# Designing a minibinder for a thioredoxin-like ferredoxin

The target is a thioredoxin-like [2Fe-2S] ferredoxin from Eubacteriales.

Target sequence: MKVSICIGSACHLKGSRDVIRILQELVASHGLEGKVNLTGAFCSGNCRKGVCVTIDDQPEIYSVKPETAQAFFEEQVLTRV

Starting binder: SNFSFEFEMEGFTIYIYPNEDGTFTFRIEFDGELVAEFTIPDDTDDDDELIDKLIDIAEKLEDFIKENHEKYKDNPEEFVNAIVDFIKRIAQ

Backbone model:
Amino acid sequence: MKVSICIGSACHLKGSRDVIRILQELVASHGLEGKVNLTGAFCSGNCRKGVCVTIDDQPEIYSVKPETAQAFFEEQVLTRV
Amino acid sequence: SNFSFEFEMEGFTIYIYPNEDGTFTFRIEFDGELVAEFTIPDDTDDDDELIDKLIDIAEKLEDFIKENHEKYKDNPEEFVNAIVDFIKRIAQ
């Protein structure tokens, strides 16, 4: 499973580094390093009120903040592993 | 430290991933074909520094490709060489 996190300039200002770090720690603490791959990417300017995150090649774009990253992981990542 | 980076710009897709031995692999595709692959040593021992370094490299590389794609538009092989040289300069 590939989780793509936008790291473009607009998303960087909205906390993409913190989102990446939190998700990385959650993947490690759940022993999912072999199943969940975190990938940085540039989004096409679809930055809204959070960091753009996508899963695999699915069309849905999640808006994730550092403070909601754990909920995103539990609801969208853990449910797919 | 299972974070990697991938972006696509001007027909290039660039992948950057850390290896278990403390190196980074850069893989460059153009129009879906592999055109370069090389590994650079990394002496960063802090996960937070590693993420910041990858973001910094990716941002500089995006700017480089944007600034130079028109100049090399009819000569993609030369552009690949320029990209590889640029990466090696900024990844120290």

All structures and binding outcomes here are computed predictions, not experimental findings.

## Variant 1

If arginine in place of Glu59 went into the binder, would the predicted complex be more or less stable?

Much more stable, and this variant becomes the parent. From the binder's helix, Glu59 only grazes the target. Arg59 hydrogen-bonds to the target's Ile7 backbone and His12, and packs against His12 and Phe42. Its long reach and hydrogen-bond donors probably suit this patch.

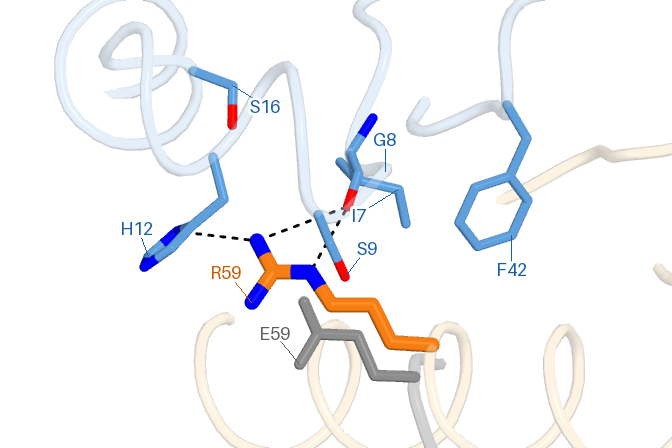
Arginine in place of Glu59 near target Ile7, His12 and Phe42, with the old side chain gray, the new one orange and target residues blue. The close-ups each come from a single predicted structure, whose polar contacts are dashed; the text follows the consensus of the predictions, so the two can differ.

## Variant 2

Is the interaction likely to be reinforced by histidine in place of Phe3, isoleucine in place of Ser4 and tyrosine in place of Asp48?

No, it is likely to be badly undermined. In the parent, loop residue Phe3 rests on the target's Ile20, Leu38, Thr39 and Gly40, Ser4 pairs backbones with Leu38 and Gly40, and Asp48, in the helix, forms a salt bridge with Arg17. The variant cannot be placed reliably, so the cause is unclear.

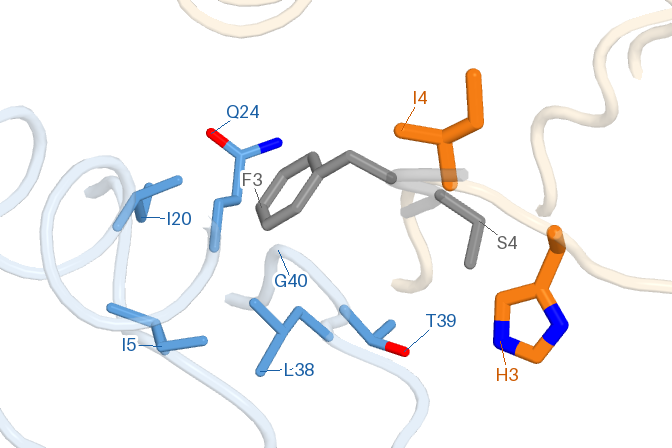
Histidine in place of Phe3 and isoleucine in place of Ser4, overlaid on the parent's pose near target Ile20 and Leu38.

## Variant 3

Do tyrosines in place of Phe3 and Glu6 disrupt the modelled association?

Yes, severely. Tyr3 leaves phenylalanine's site for the target's Gln24, perhaps because its hydroxyl suits nonpolar surroundings poorly. On the binder's first strand, Tyr6 keeps the backbone bond to target Gly40 but loses the salt bridge with Lys2. Either loss could matter.

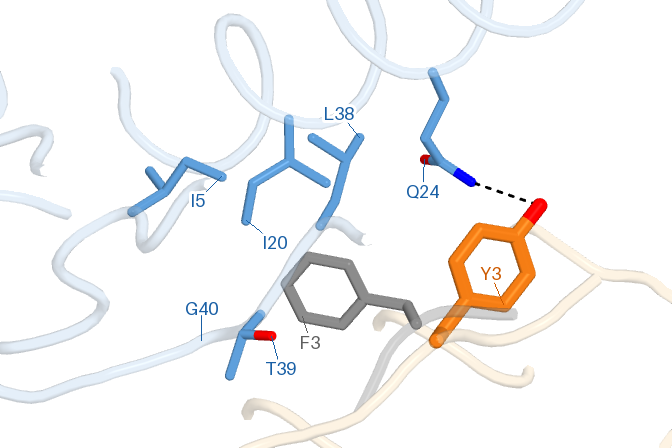
Tyrosine in place of Phe3, with target Ile20, Gln24 and Leu38.

## Variant 4

With lysine in place of Phe5 and arginine in place of Glu62, would the predicted complex be more or less stable?

Far less stable. The parent's Phe5 lies against target Ile7 and Gly40, and its Glu62 against Phe42. Positive charges beside these nonpolar groups may be costly, but the variant has no dependable pose to confirm this.

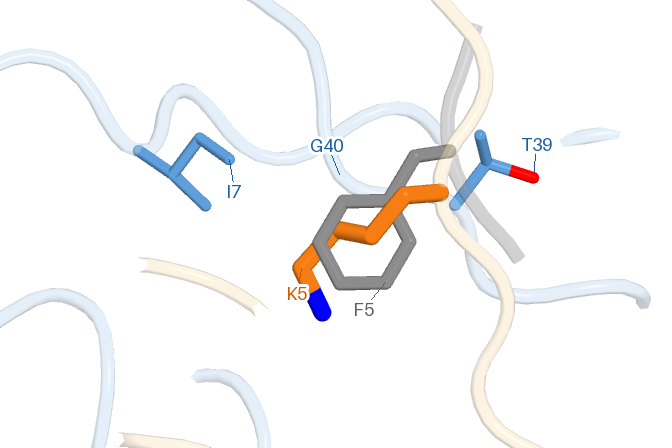
Lysine in place of Phe5, with target Ile7, Thr39 and Gly40.

## Variant 5

Are isoleucine in place of Phe3, asparagine in place of Ser4 and tyrosine in place of Arg59 likely to reinforce the interaction?

No, they likely undermine it. Asn4 adds a hydrogen bond to target Asn37, but Ile3 no longer reaches Gly40. Tyr59 still bonds to the target's Ile7 backbone yet gives up His12. The losses plausibly outweigh the gain.

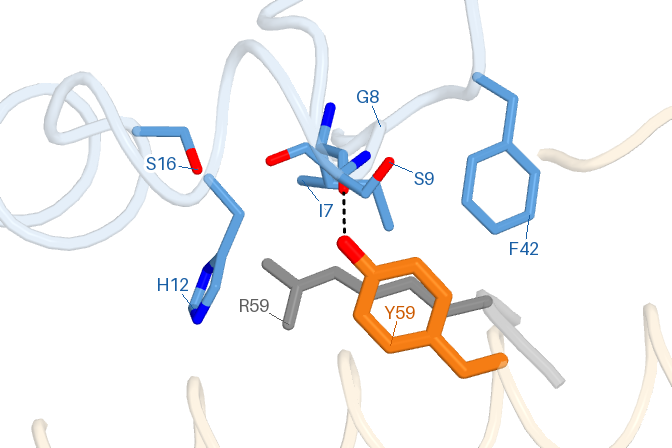
Tyrosine in place of Arg59, with target Ile7, Ser9, His12 and Phe42.

## Variant 6

Is association predicted to be disrupted by threonine in place of Ser4 and histidine in place of Glu62?

No, it is promoted, and both substitutions enter the parent. Thr4 preserves the backbone pairing and adds a hydrogen bond to target Thr39. Threonine also favors strands. His62, in the helix, packs on target Phe42 as glutamate did, and its ring may be a better partner. Their contributions cannot be separated.

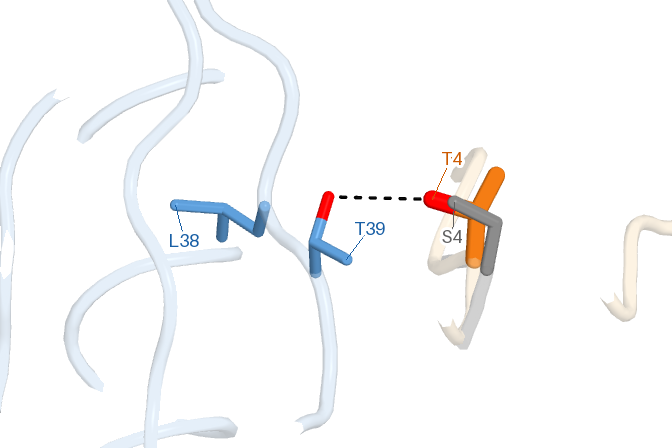
Threonine in place of Ser4, with target Leu38 and Thr39.

## Variant 7

Would glycine in place of Asp48 and histidine in place of Arg59 make the computed complex more or less stable?

Much less stable. Gly48 loses both the salt bridge and the backbone hydrogen bond to target Arg17, and glycine can loosen a helix. The shorter His59 retains target Ile7 and Phe42 but not His12. Both sites may contribute.

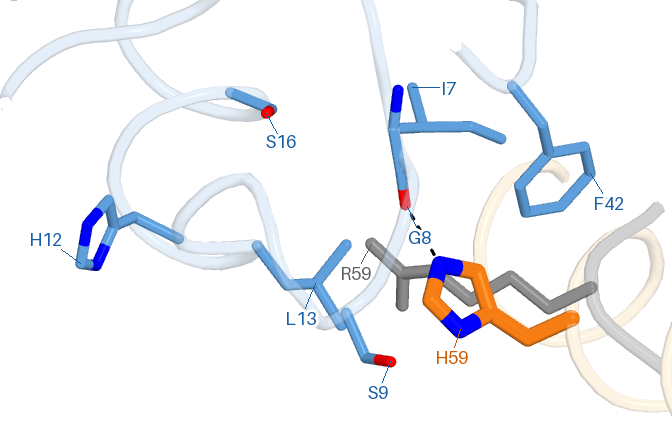
Histidine in place of Arg59, with target Ile7, His12 and Phe42.

## Variant 8

Is the interaction likely to be reinforced by valine in place of Phe5, isoleucine in place of Phe7 and asparagine in place of Asp48?

Yes, likely reinforced, and this becomes the parent. Val5 only brushes the target, binder Ile7 takes over the packing on target Phe42, and Asn48 trades the Arg17 salt bridge for a hydrogen bond. These contacts do not explain the gain, though valine and isoleucine may steady the binder's strand.

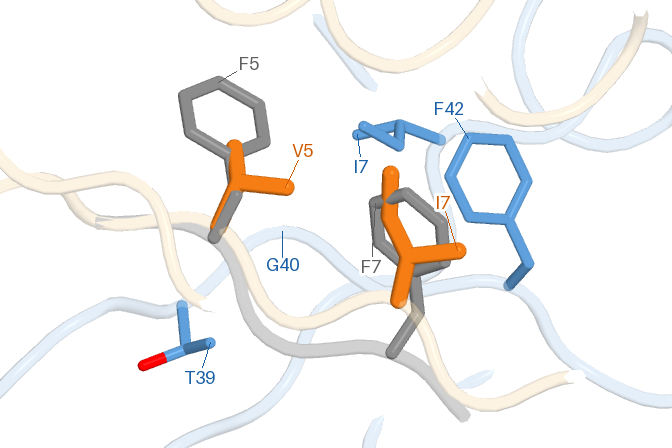
Valine in place of Phe5 and isoleucine in place of Phe7, near target Ile7, Gly40 and Phe42.

## Variant 9

Does glutamate in place of Asp47 disrupt the predicted association?

No, it is essentially unaffected, and the parent stays. Asp47, in the helix, has no lasting target contact. The longer Glu47 hydrogen-bonds to target Gln24, but a bond competing with water may be worth little.

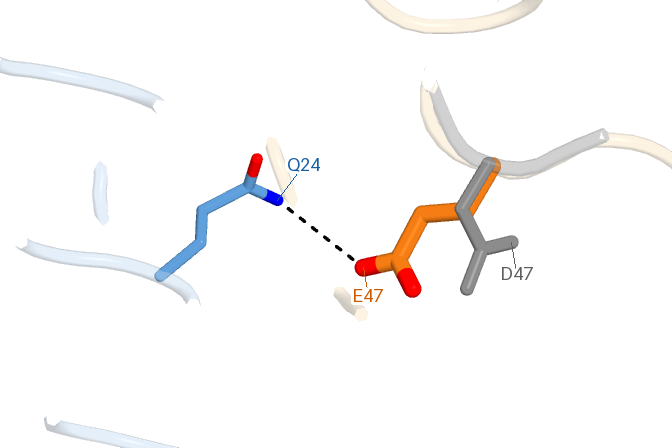
Glutamate in place of Asp47, with target Gln24.

## Variant 10

If leucine in place of Phe3, valine in place of Ile55 and glutamate in place of Arg59 went in, would the modelled complex be more or less stable?

Less stable. Leu3 misses target Gly40, while Val55 maintains the helix's contact with target Ile7. Glu59 keeps only Phe42, and binder Asn48 drops a bond to Arg17. Undoing the arginine probably contributes, given variant 1.

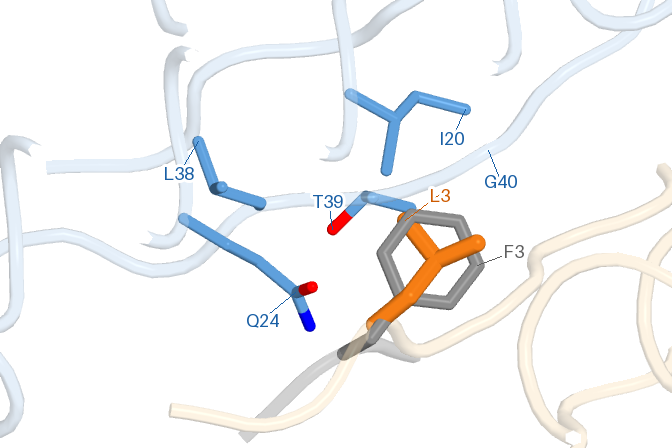
Leucine in place of Phe3, with target Ile20, Leu38 and Gly40.

## Variant 11

Is tyrosine in place of His69 likely to reinforce the interaction?

No, it is likely left as is, so the parent remains. Neither side chain makes steady contact with the target from this part of the helix.

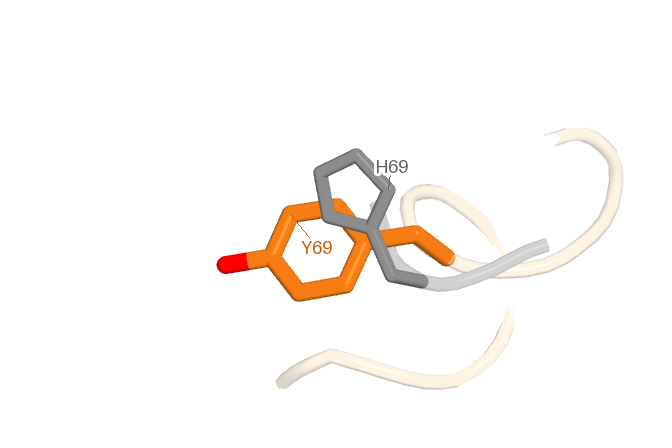
Tyrosine in place of His69, with no target residue close enough to draw.

## Variant 12

Do histidine in place of Val5 and methionine in place of Ile55 disrupt the computed association?

Yes, strongly. Yet His5 now packs on target Ile7 and Gly40, and Met55 extends beyond Ile7 to Arg17 and Ile20, while binder Ile51 loses Arg17. Crowding or a partly buried polar histidine might be responsible. Extra contact need not mean a better fit.

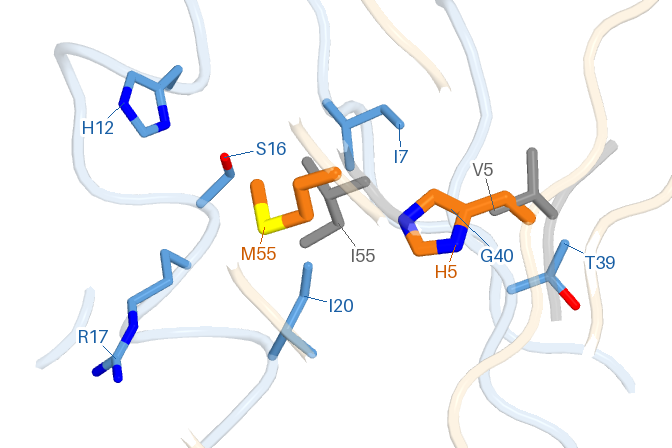
Histidine in place of Val5 and methionine in place of Ile55, near target Ile7, Arg17, Ile20 and Gly40.

## Variant 13

Would valine in place of the binder's Glu33 make the predicted complex more or less stable?

About equally stable, and it is not kept. This position on the fourth strand engages the target with neither residue.

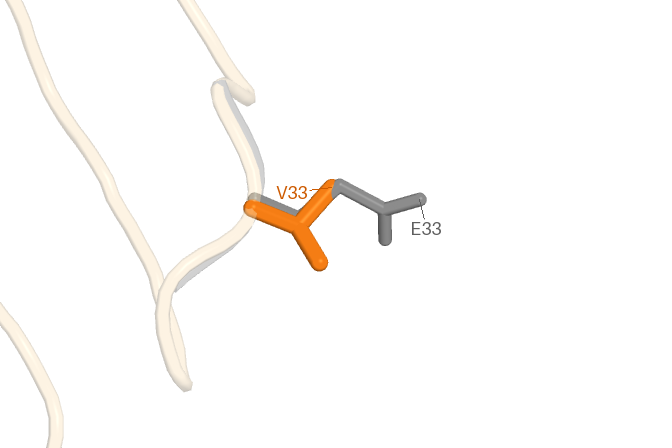
Valine in place of Glu33, with no target residue within drawing range.

## Variant 14

Is the interaction likely to be reinforced by proline in place of Ile51?

No, likely undermined. Pro51 still packs on target Arg17, but binder Asn48 loses a hydrogen bond to that residue. Proline lacks a backbone NH and may distort the helix.

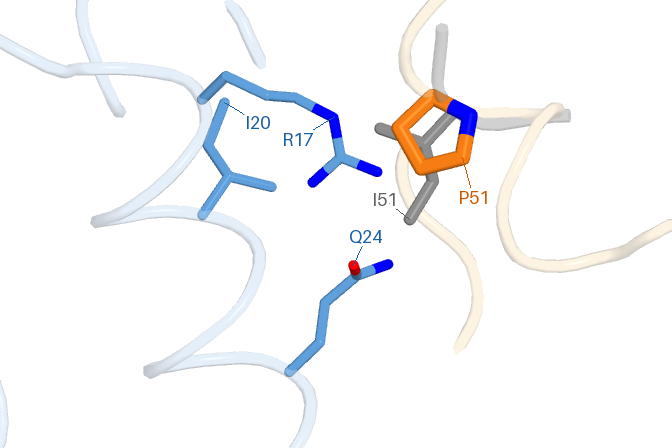
Proline in place of Ile51, with target Arg17, Ile20 and Gln24.

## Variant 15

Do leucine in place of Tyr17 and glutamate in place of Asp47 disrupt the modelled association?

No, it is about the same, and neither is adopted. Position 17, on the binder's second strand, has no steady target contact before or after. Glu47 again bonds to target Gln24 without evident benefit.

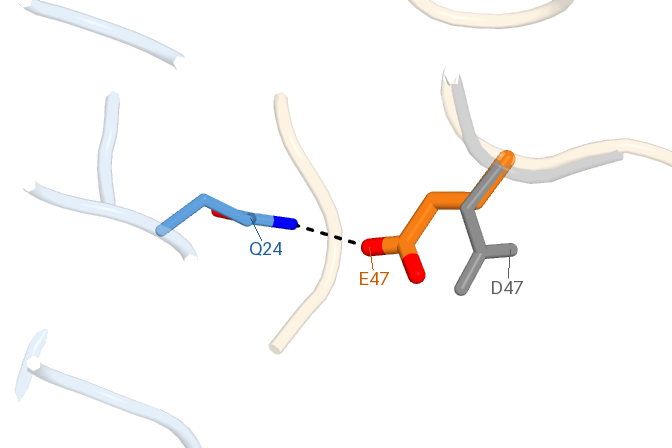
Glutamate in place of Asp47, beside target Gln24.

## Variant 16

With valine in place of Glu37 and serine in place of Asp46, would the computed complex be more or less stable?

About equally stable, so the parent stands. Neither the strand position 37 nor the loop position 46 holds the target, before or after. Binder Ile51 picks up target Ile20 and Gln24, to no apparent effect.

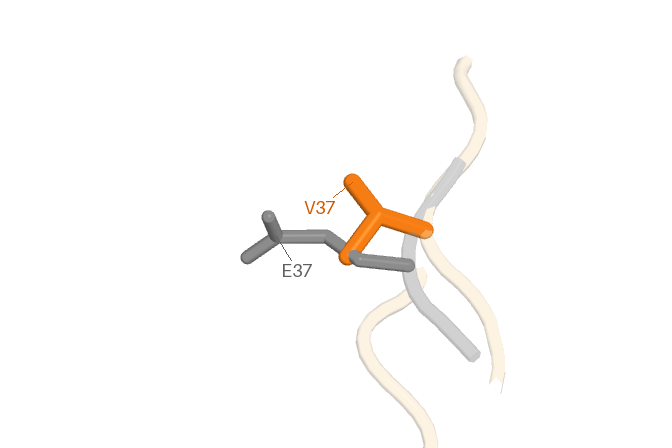
Valine in place of Glu37, with no target residue near enough to show.

## Variant 17

Are methionine in place of Glu6 and glutamate in place of Ala58 likely to reinforce the interaction?

No, they likely undermine it greatly. The variant's placement is uncertain, so explanations are tentative. Methionine cannot form Glu6's salt bridge with target Lys2, and glutamate puts bulk and charge where the helix's small Ala58 meets target Phe42.

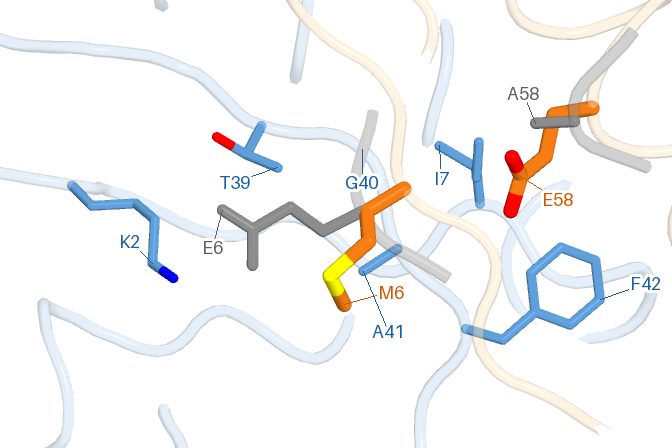
Methionine in place of Glu6 and glutamate in place of Ala58, near target Lys2 and Phe42.

## What the predictions favor

Variant 8 is the best design, predicted to bind far better than the start through a confidently modelled interface. It carries the substitutions from variants 1, 6 and 8.

Final binder: SNFTVEIEMEGFTIYIYPNEDGTFTFRIEFDGELVAEFTIPDDTDDDNELIDKLIDIARKLHDFIKENHEKYKDNPEEFVNAIVDFIKRIAQ

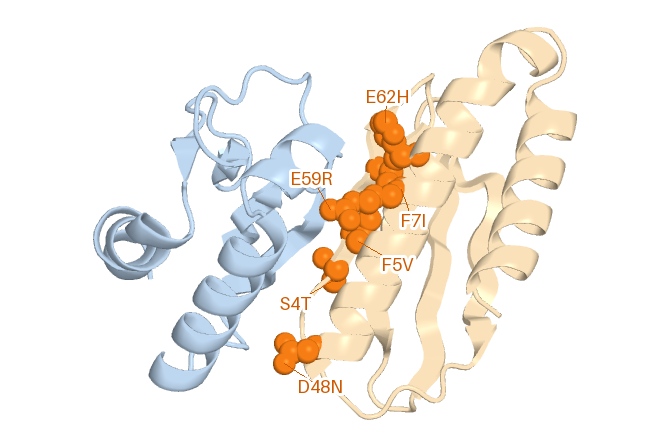
The final complex, with the target pale blue, the binder pale orange and side chains that differ from the start as orange spheres.

The predictions favor a binder strand paired with the target's Leu38 and Gly40. Along this edge they favor Phe3 against target Ile20 and Leu38, Thr4 bonding to Thr39, and acidic Glu6 facing Lys2. Nonpolar, branched residues suit binder positions 5 and 7.

On the binder's helix, Arg59 is the only gain shown in isolation, linking the target's Ile7 backbone, His12 and Phe42. Binder Ile7, small Ala58 and His62 also surround Phe42, and Ile55 covers target Ile7. Target Arg17 is met by polar Asn48, nonpolar Ile51 and acidic Asp52.

The predictions disfavor proline at binder position 51. They also argue against replacing Phe3, Glu6 or Arg59, or using lysine or histidine at 5, glycine or tyrosine at 48, methionine at 55, glutamate at 58 or arginine at 62, although that evidence comes mostly from combined substitutions. The substitutions tried outside the interface or at its rim offer no predicted benefit.